Designing a minibinder against a universal stress protein

The binder covers a largely helical surface of a universal stress protein from Gammaproteobacteria, where hydrophobic side chains lie among charged ones and loops line the edges. The binder has 63 residues in two helices.

Target sequence: MKAVNHILVPTDGSEDACKAAAFAGGLARALKARVSLLLVLPEDSILHNAWGVGAESDVEEIRNMLEKQARENELPKTIESLGDLDVKPELITSWGHPADEISRFAREHKVDLIVVGSHGRTGIKRAFLGSVSQAVANQAPCAVTIVK

Starting binder: MSKKEEIEKDLKKFERFLDKLIDEFDDAIENGTGTEEQLEDLMYVIIYVAGTIEQTEEELEEA

Modelled complex:
């Protein structure tokens, strides 16, 4: 029997991520577990691979704009969805591919449960990349709950 | 600049970035170029920026 003391909630600010956060907040209150919120941003190497050589100034600009959106919009909306917790949630921003960073955090910080939404930023394009929640379920070192 | 005007400016920049990324993806597919990792990173960023545009549009409606 495993106790759930630390819940990880990956977020991209989407409606599905906020639903997952609401579920996780309810669990955390009932179990008296602490919560870590994790937002994963594309790091510079990913942006450079995607954007091509001739757009180096655009890479810095879009990175800065994405960081701004995360700080000012995506994280606050997710925090609101968690609701009141006895212990303030830990807020983490990481850079890389989502499933890899989520799995790495869970391993390094001894996360007991990952609570993810069923879709990411846009469900329309799932057919091309597959769902981050699916990849997390395959890679994670702990229990994963996917919230629909 | 007002809050609404700032959001509109950001939205236009994200839309330009998305257009460039889609053009890059289409070129890679048409020419059969790019490694599997490069195509995966490109699609990841396209999806990320598209999601950001949706959220920025919602922010604009609230402003």

All structures and binding effects here are computed rather than measured, so they may be mistaken. Mutations are always in the binder, and each variant is built from and compared with the parent sequence, the best design so far.

Is D10P predicted to bind more strongly, more weakly or the same? Much more weakly. In helix 1, D10 rests against target M65 and forms a salt bridge with K68. Proline removes the charge and probably disrupts the helix, and no reliable bound arrangement emerges.

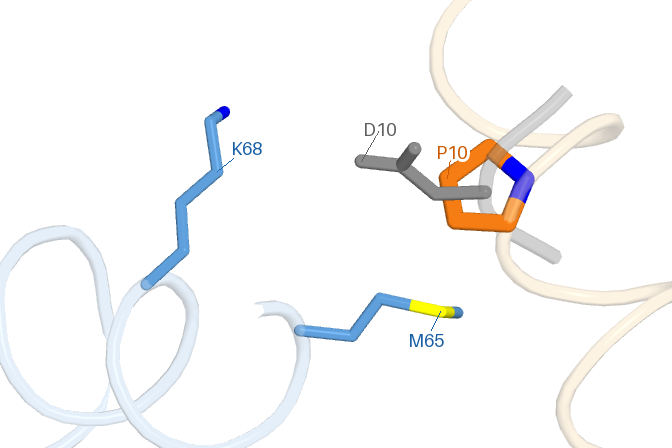
D10P beside target M65 and K68, with the old side chain gray, the new one orange and target residues blue. These views use one predicted model apiece and draw its polar contacts as dashes; the text follows the consensus of the predictions, so the two can differ.

How does Q55N stack up against the parent sequence in predicted binding? Far ahead, and it is carried forward. The shorter amide in helix 2 keeps the hydrogen bond to the target's D12 backbone and adds one to E74, while binder T56 gains one to target Q69. Asparagine seems to fit this polar edge better.

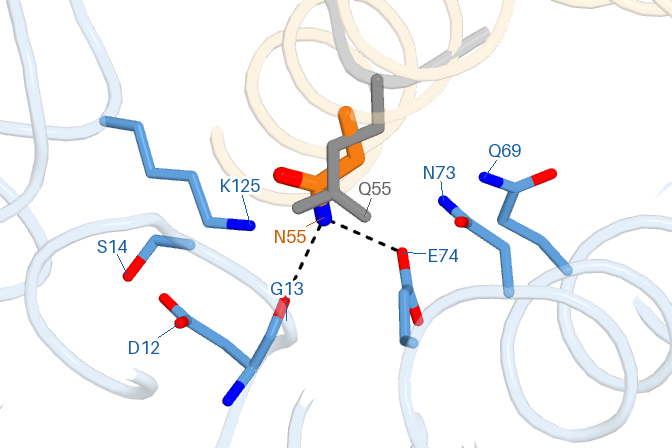
Q55N near target D12, G13, Q69 and E74.

Is F17M/D41E/Y44F/A50S a predicted improvement or a regression? A regression. Position 41 loses its hydrogen bond to target H97, and position 44 its bond to the G96 backbone. Contacts with target D58, F128 and I124 also disappear, so the cost may be shared.

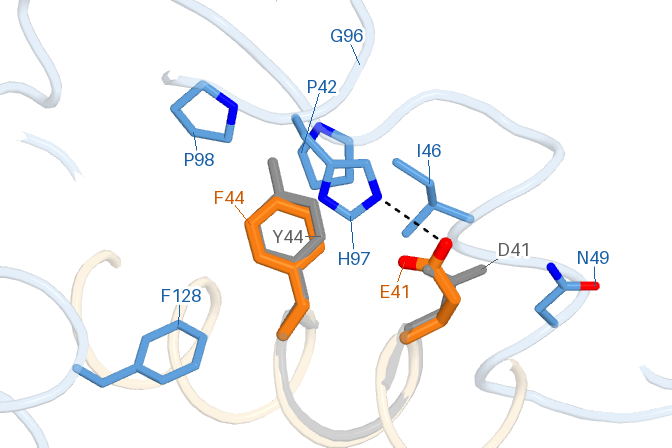
Y44F and D41E near target I46, N49, G96 and H97.

Should D10Y/K13G/Y44F/E58F be expected to strengthen binding, weaken it or change nothing? Weaken it. Salt bridges to target K68, E61 and K77 vanish, as does the bond to the G96 backbone. New aromatic packing apparently fails to compensate, and glycine may loosen helix 1.

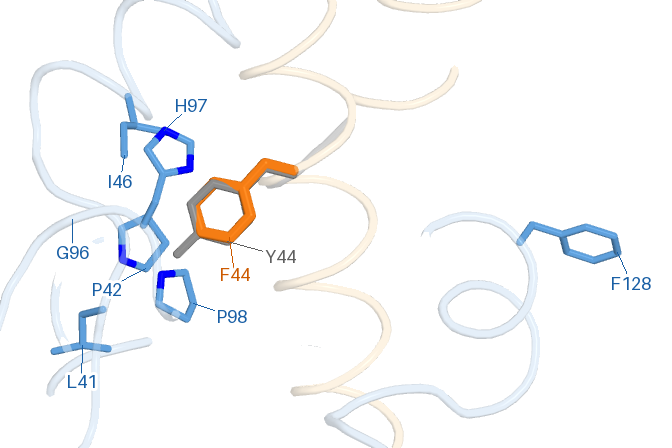
Y44F near target P42, G96, H97 and P98.

Where does E37V/Q38T/D41W/T52H stand in predicted binding? Far behind the parent sequence. E37 and Q38 only graze the target, but D41 hydrogen-bonds to target N49 and H97, and T52 lies against target L66 and Q69. Bulky replacements may crowd these sites, though the variant cannot be placed reliably enough to tell.

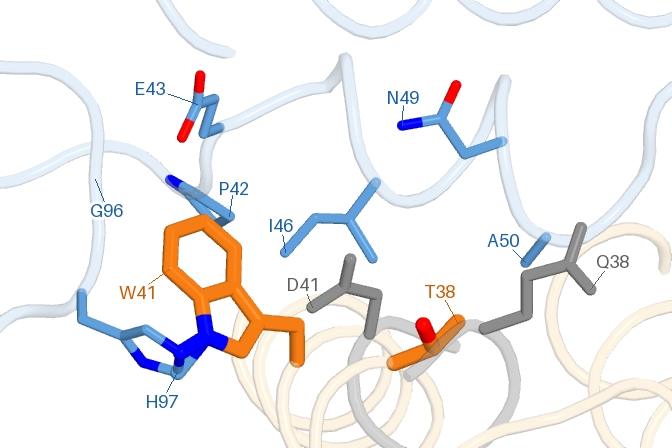
D41W and Q38T near target I46, N49 and H97.

Does F17H improve modelled binding or set it back? Neither; it performs on par. Histidine keeps the helix 1 contacts with target W51, D58 and I62, loses M65 and hydrogen-bonds to E61. The polar bond plausibly offsets the lost packing.

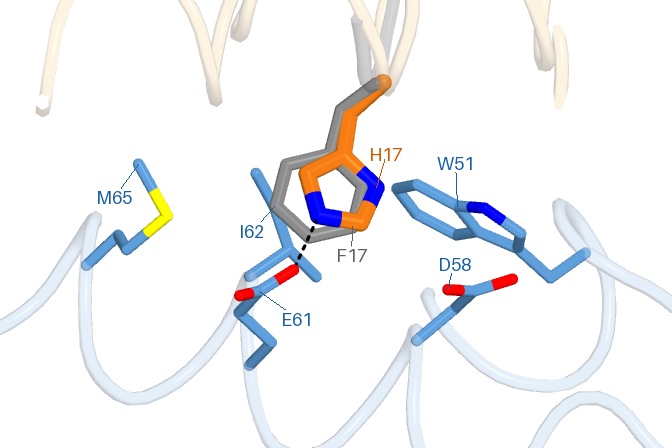
F17H among target W51, D58, E61, I62 and M65.

Is E59D a stronger, weaker or unchanged binder in the prediction? Weaker. Aspartate stays against target N73 and adds a hydrogen bond to Q69 and a salt bridge to K77, while binder N55 loses packing against target E74. These contacts do not readily explain the decline.

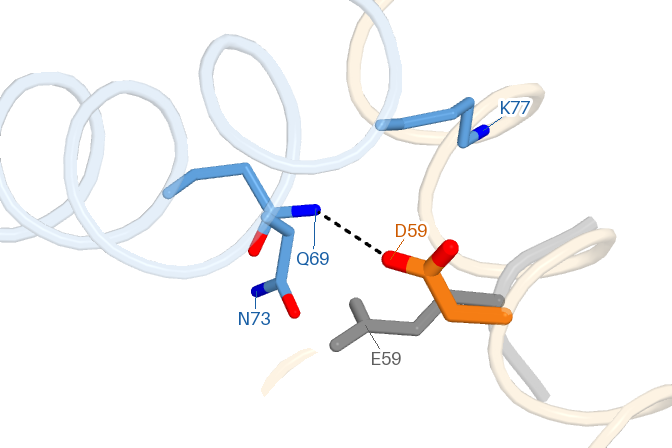
E59D near target Q69, N73 and K77.

How does F17R/D41N/E54M/E59G compare in computed binding? It falls far behind. R17 pairs with target D58 and E61 but leaves W51, and binder K13 loses its own bridge to target E61. Position 41 gives up its hydrogen bonds, and G59 leaves target N73. Together these losses probably outweigh the new charge pairs.

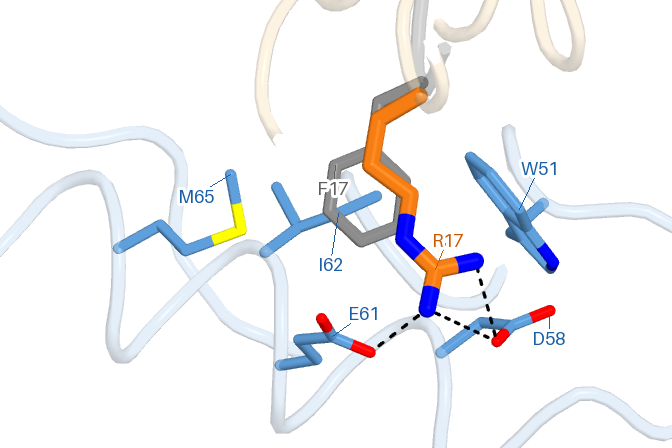
F17R near target W51, D58 and E61.

Is V45E an improvement or a regression in predicted binding? A large regression. Valine in helix 2 nestles against target L47 and A50, whereas glutamate meets P42 and the binder shifts, breaking its D10 bridge to target K68. This hydrophobic patch likely resists burying a charge.

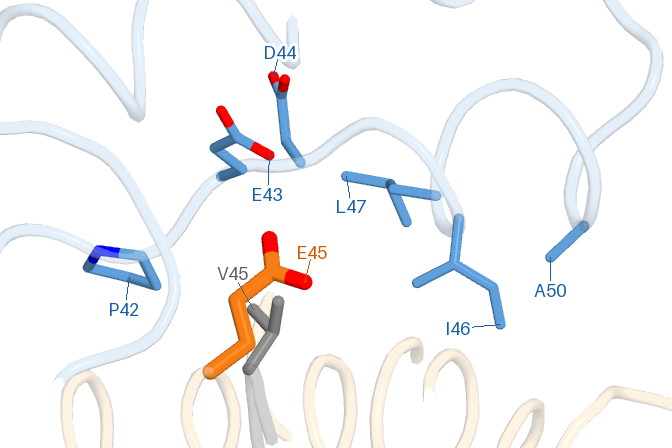
V45E near target P42, L47 and A50.

Does D10F/L21Y/I47A/E59S make predicted binding stronger, weaker or no different? Much weaker. Y21 and S59 gain hydrogen bonds to target W51 and N73, respectively, but binder positions 6 and 10 both lose salt bridges to target K68. Leaving that lysine unpaired is one plausible cause.

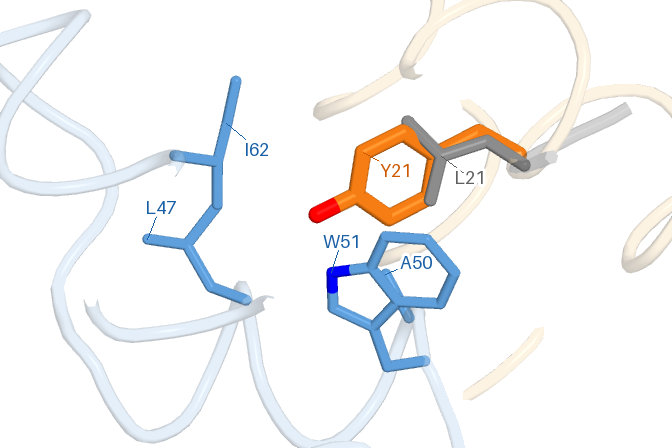
L21Y near target A50 and W51.

How does Q38Y/L42R/Y44M/I47V measure up in modelled binding? Far behind. R42 reaches the target backbone at N49 and A50, but M44 loses tyrosine's bond to target G96 and its packing against P42 and F128. V47 also leaves target F128. Losing the ring may matter, although its effect is not isolated.

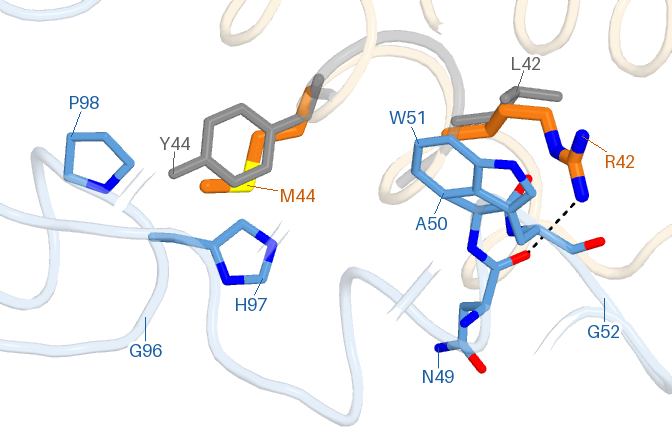
Y44M and L42R near target N49, A50, G96 and H97.

Is Y48F a predicted gain or loss? Neither. Phenylalanine preserves packing against target L41, P42 and L66 while dropping the hydrogen bond to the V40 backbone, suggesting that this hydroxyl is dispensable.

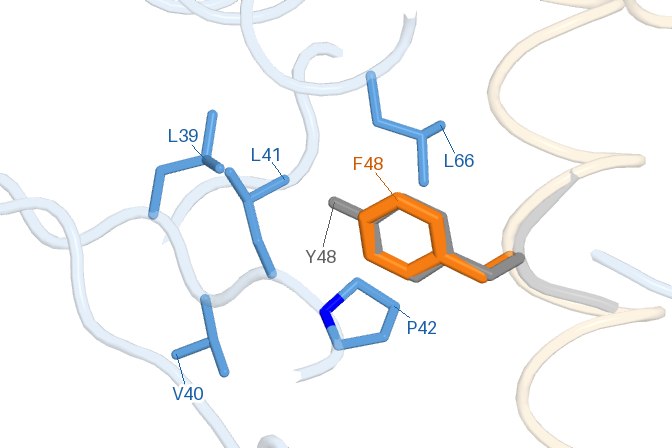
Y48F near target V40, L41, P42 and L66.

Is K13Y/V45Y/Y48M/G51W expected to bind better, worse or equally well? Far worse, with no dependable placement on the target. K13's bridge to target E61 is removed. Large rings also replace V45, which faces target L47 and A50, and G51, which grazes target K125, so crowding is a reasonable guess.

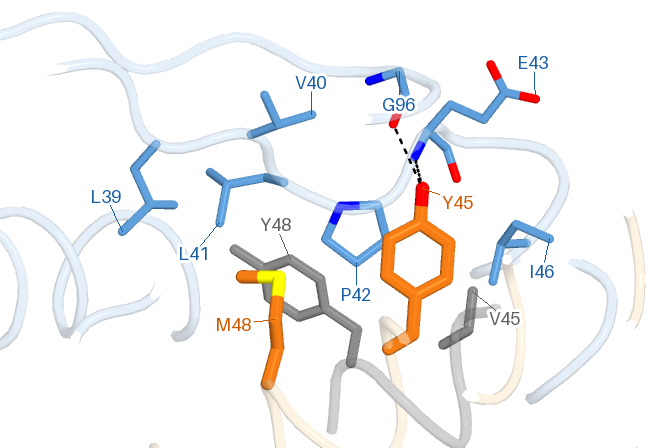
Y48M and V45Y near target L41, P42 and I46.

Where does L21A/E37K/D41M/E54P land in predicted binding? Far behind, and its bound position is uncertain. Alanine shortens the side chain facing target W51, methionine cannot replace D41's bonds to target N49 and H97, and proline may distort helix 2.

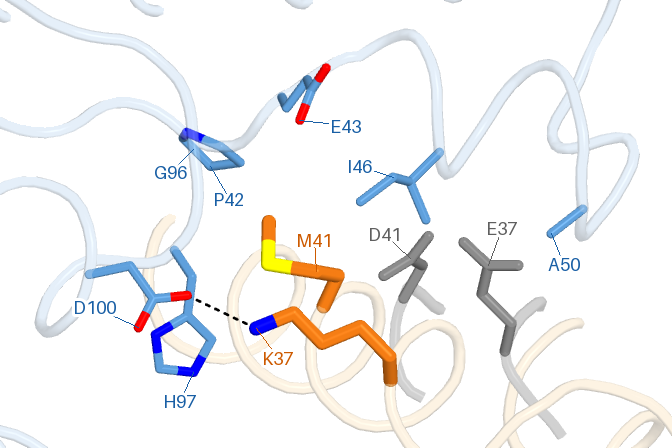
D41M and E37K near target I46, A50 and H97.

Is F14I/L42I/Y48L/E54R a computed improvement or a regression? A large regression. I14 keeps target M65 but loses L66, and L48 loses target L41. I42 still touches target A50, while R54 only brushes target R121. Thinner hydrophobic packing may contribute.

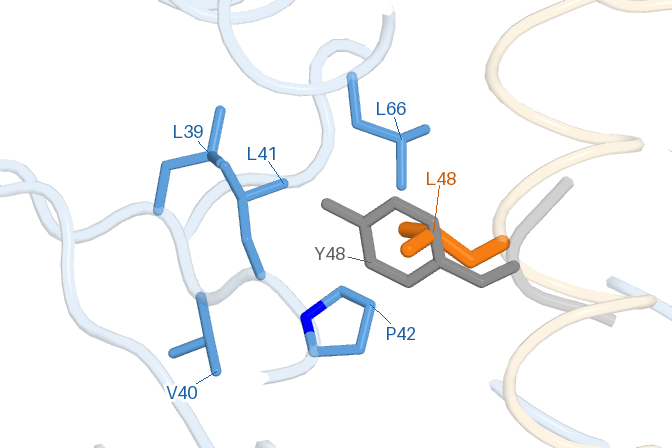
Y48L near target L41, P42 and L66.

Does E6N/I47L/V49E/E54R raise predicted affinity, lower it or leave it alone? It lowers it sharply. Position 6 loses its bridge to target K68, and E49 presses a charge against hydrophobic target I62. Both may be costly, despite R54's new bonds to the target backbone at R121 and T122.

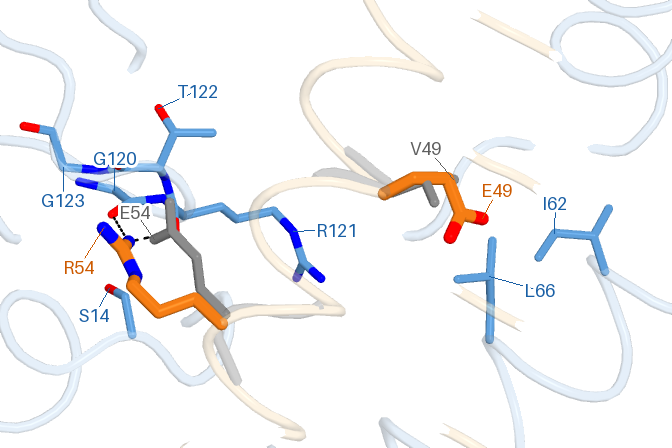
E54R and V49E near target I62, R121 and T122.

How does Q38R/L42M/I47E/Y48V stack up in predicted binding? Ahead, and all four mutations join Q55N in the parent sequence. R38 hydrogen-bonds to the target's N49 backbone, M42 retains target A50, and E47 leaves target F128. V48 keeps target P42 and L66 but releases V40 and L41. Binder F14 and V49 now pack against target I62, and the N55 backbone bonds to target N73. The helices may seat more snugly, but no single mutation can take the credit.

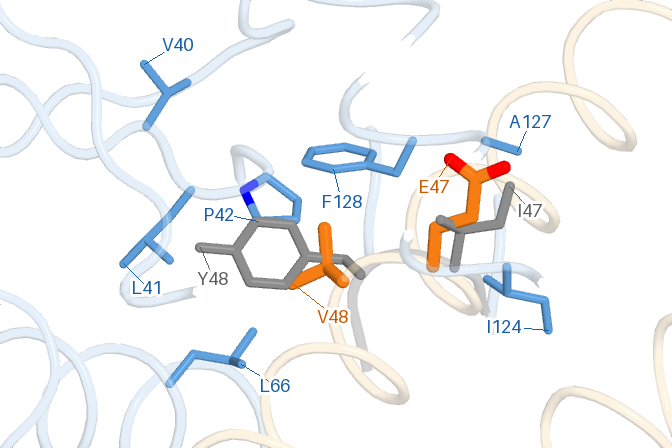
Y48V and I47E near target P42, L66 and F128.

Is K13Q/E37Q/E54N/E58M a step forward or back in modelled binding? Neither. Q13 replaces a salt bridge to target E61 with a hydrogen bond, and position 37 remains peripheral. Positions 54 and 58 lose bridges to target K125 and K77, which suggests that these pairs contribute little.

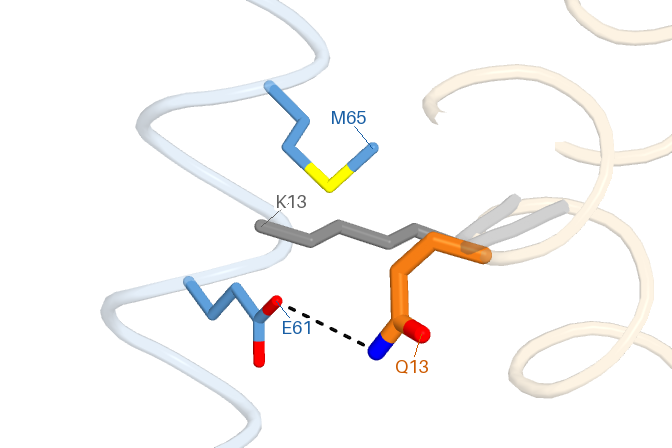
K13Q beside target E61 and M65.

Is D10W predicted to bind more tightly, more loosely or the same? Much more loosely. Tryptophan lies against target K68 and Q69 but cannot keep the salt bridge to K68, and binder K3 loses its bridge to target E72. Charge appears more useful here than bulk.

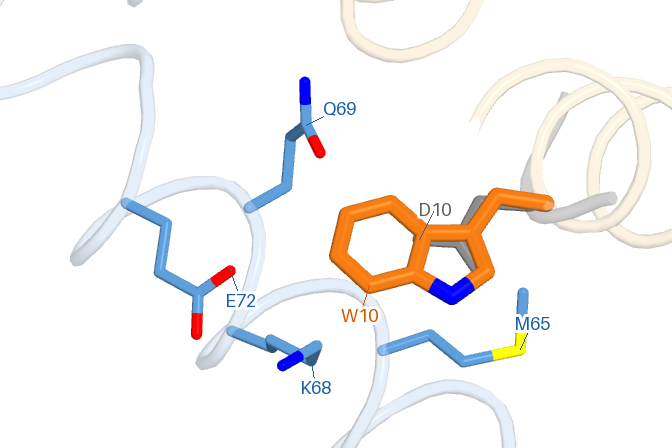
D10W near target K68, Q69 and E72.

The best design overall is Q38R/L42M/I47E/Y48V/Q55N, predicted to bind far better than the start, with a confidently modelled interface.

Final binder: MSKKEEIEKDLKKFERFLDKLIDEFDDAIENGTGTEERLEDMMYVIEVVAGTIENTEEELEEA

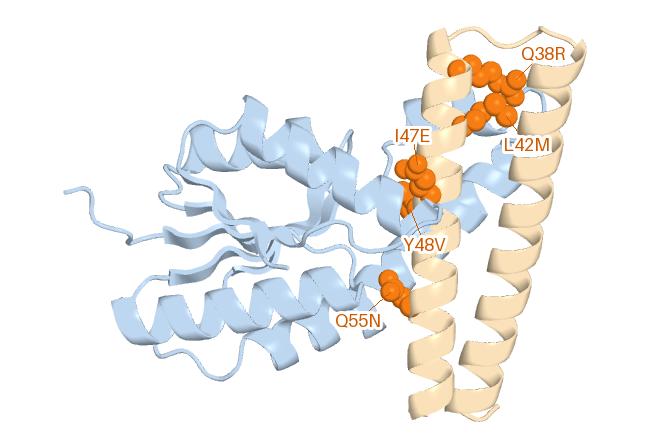
The final complex, with the target pale blue, the binder pale orange and side chains that differ from the start as orange spheres.

The predictions favor a hydrophobic center with well-matched polar edges. On binder helix 1, F14, F17 and L21 cover target W51, I62, M65 and L66, with histidine tolerated at 17, and an acidic residue at 10 pairs with target K68. On helix 2, compact nonpolar V45 fits target L47 and A50, and V49 meets target I62. Position 48 covers target P42 and L66 without needing a hydroxyl, and valine serves there alongside its companion mutations.

Among polar positions, the clearest predicted gain is asparagine at 55, bonding to target D12 and E74. Combined mutations give less direct support for keeping D41 against target N49 and Y44 against target G96 and H97. The predictions disfavor proline or tryptophan at 10, glutamate at 45 and aspartate at 59, and more generally warn against burying charges or crowding the contact face of helix 2.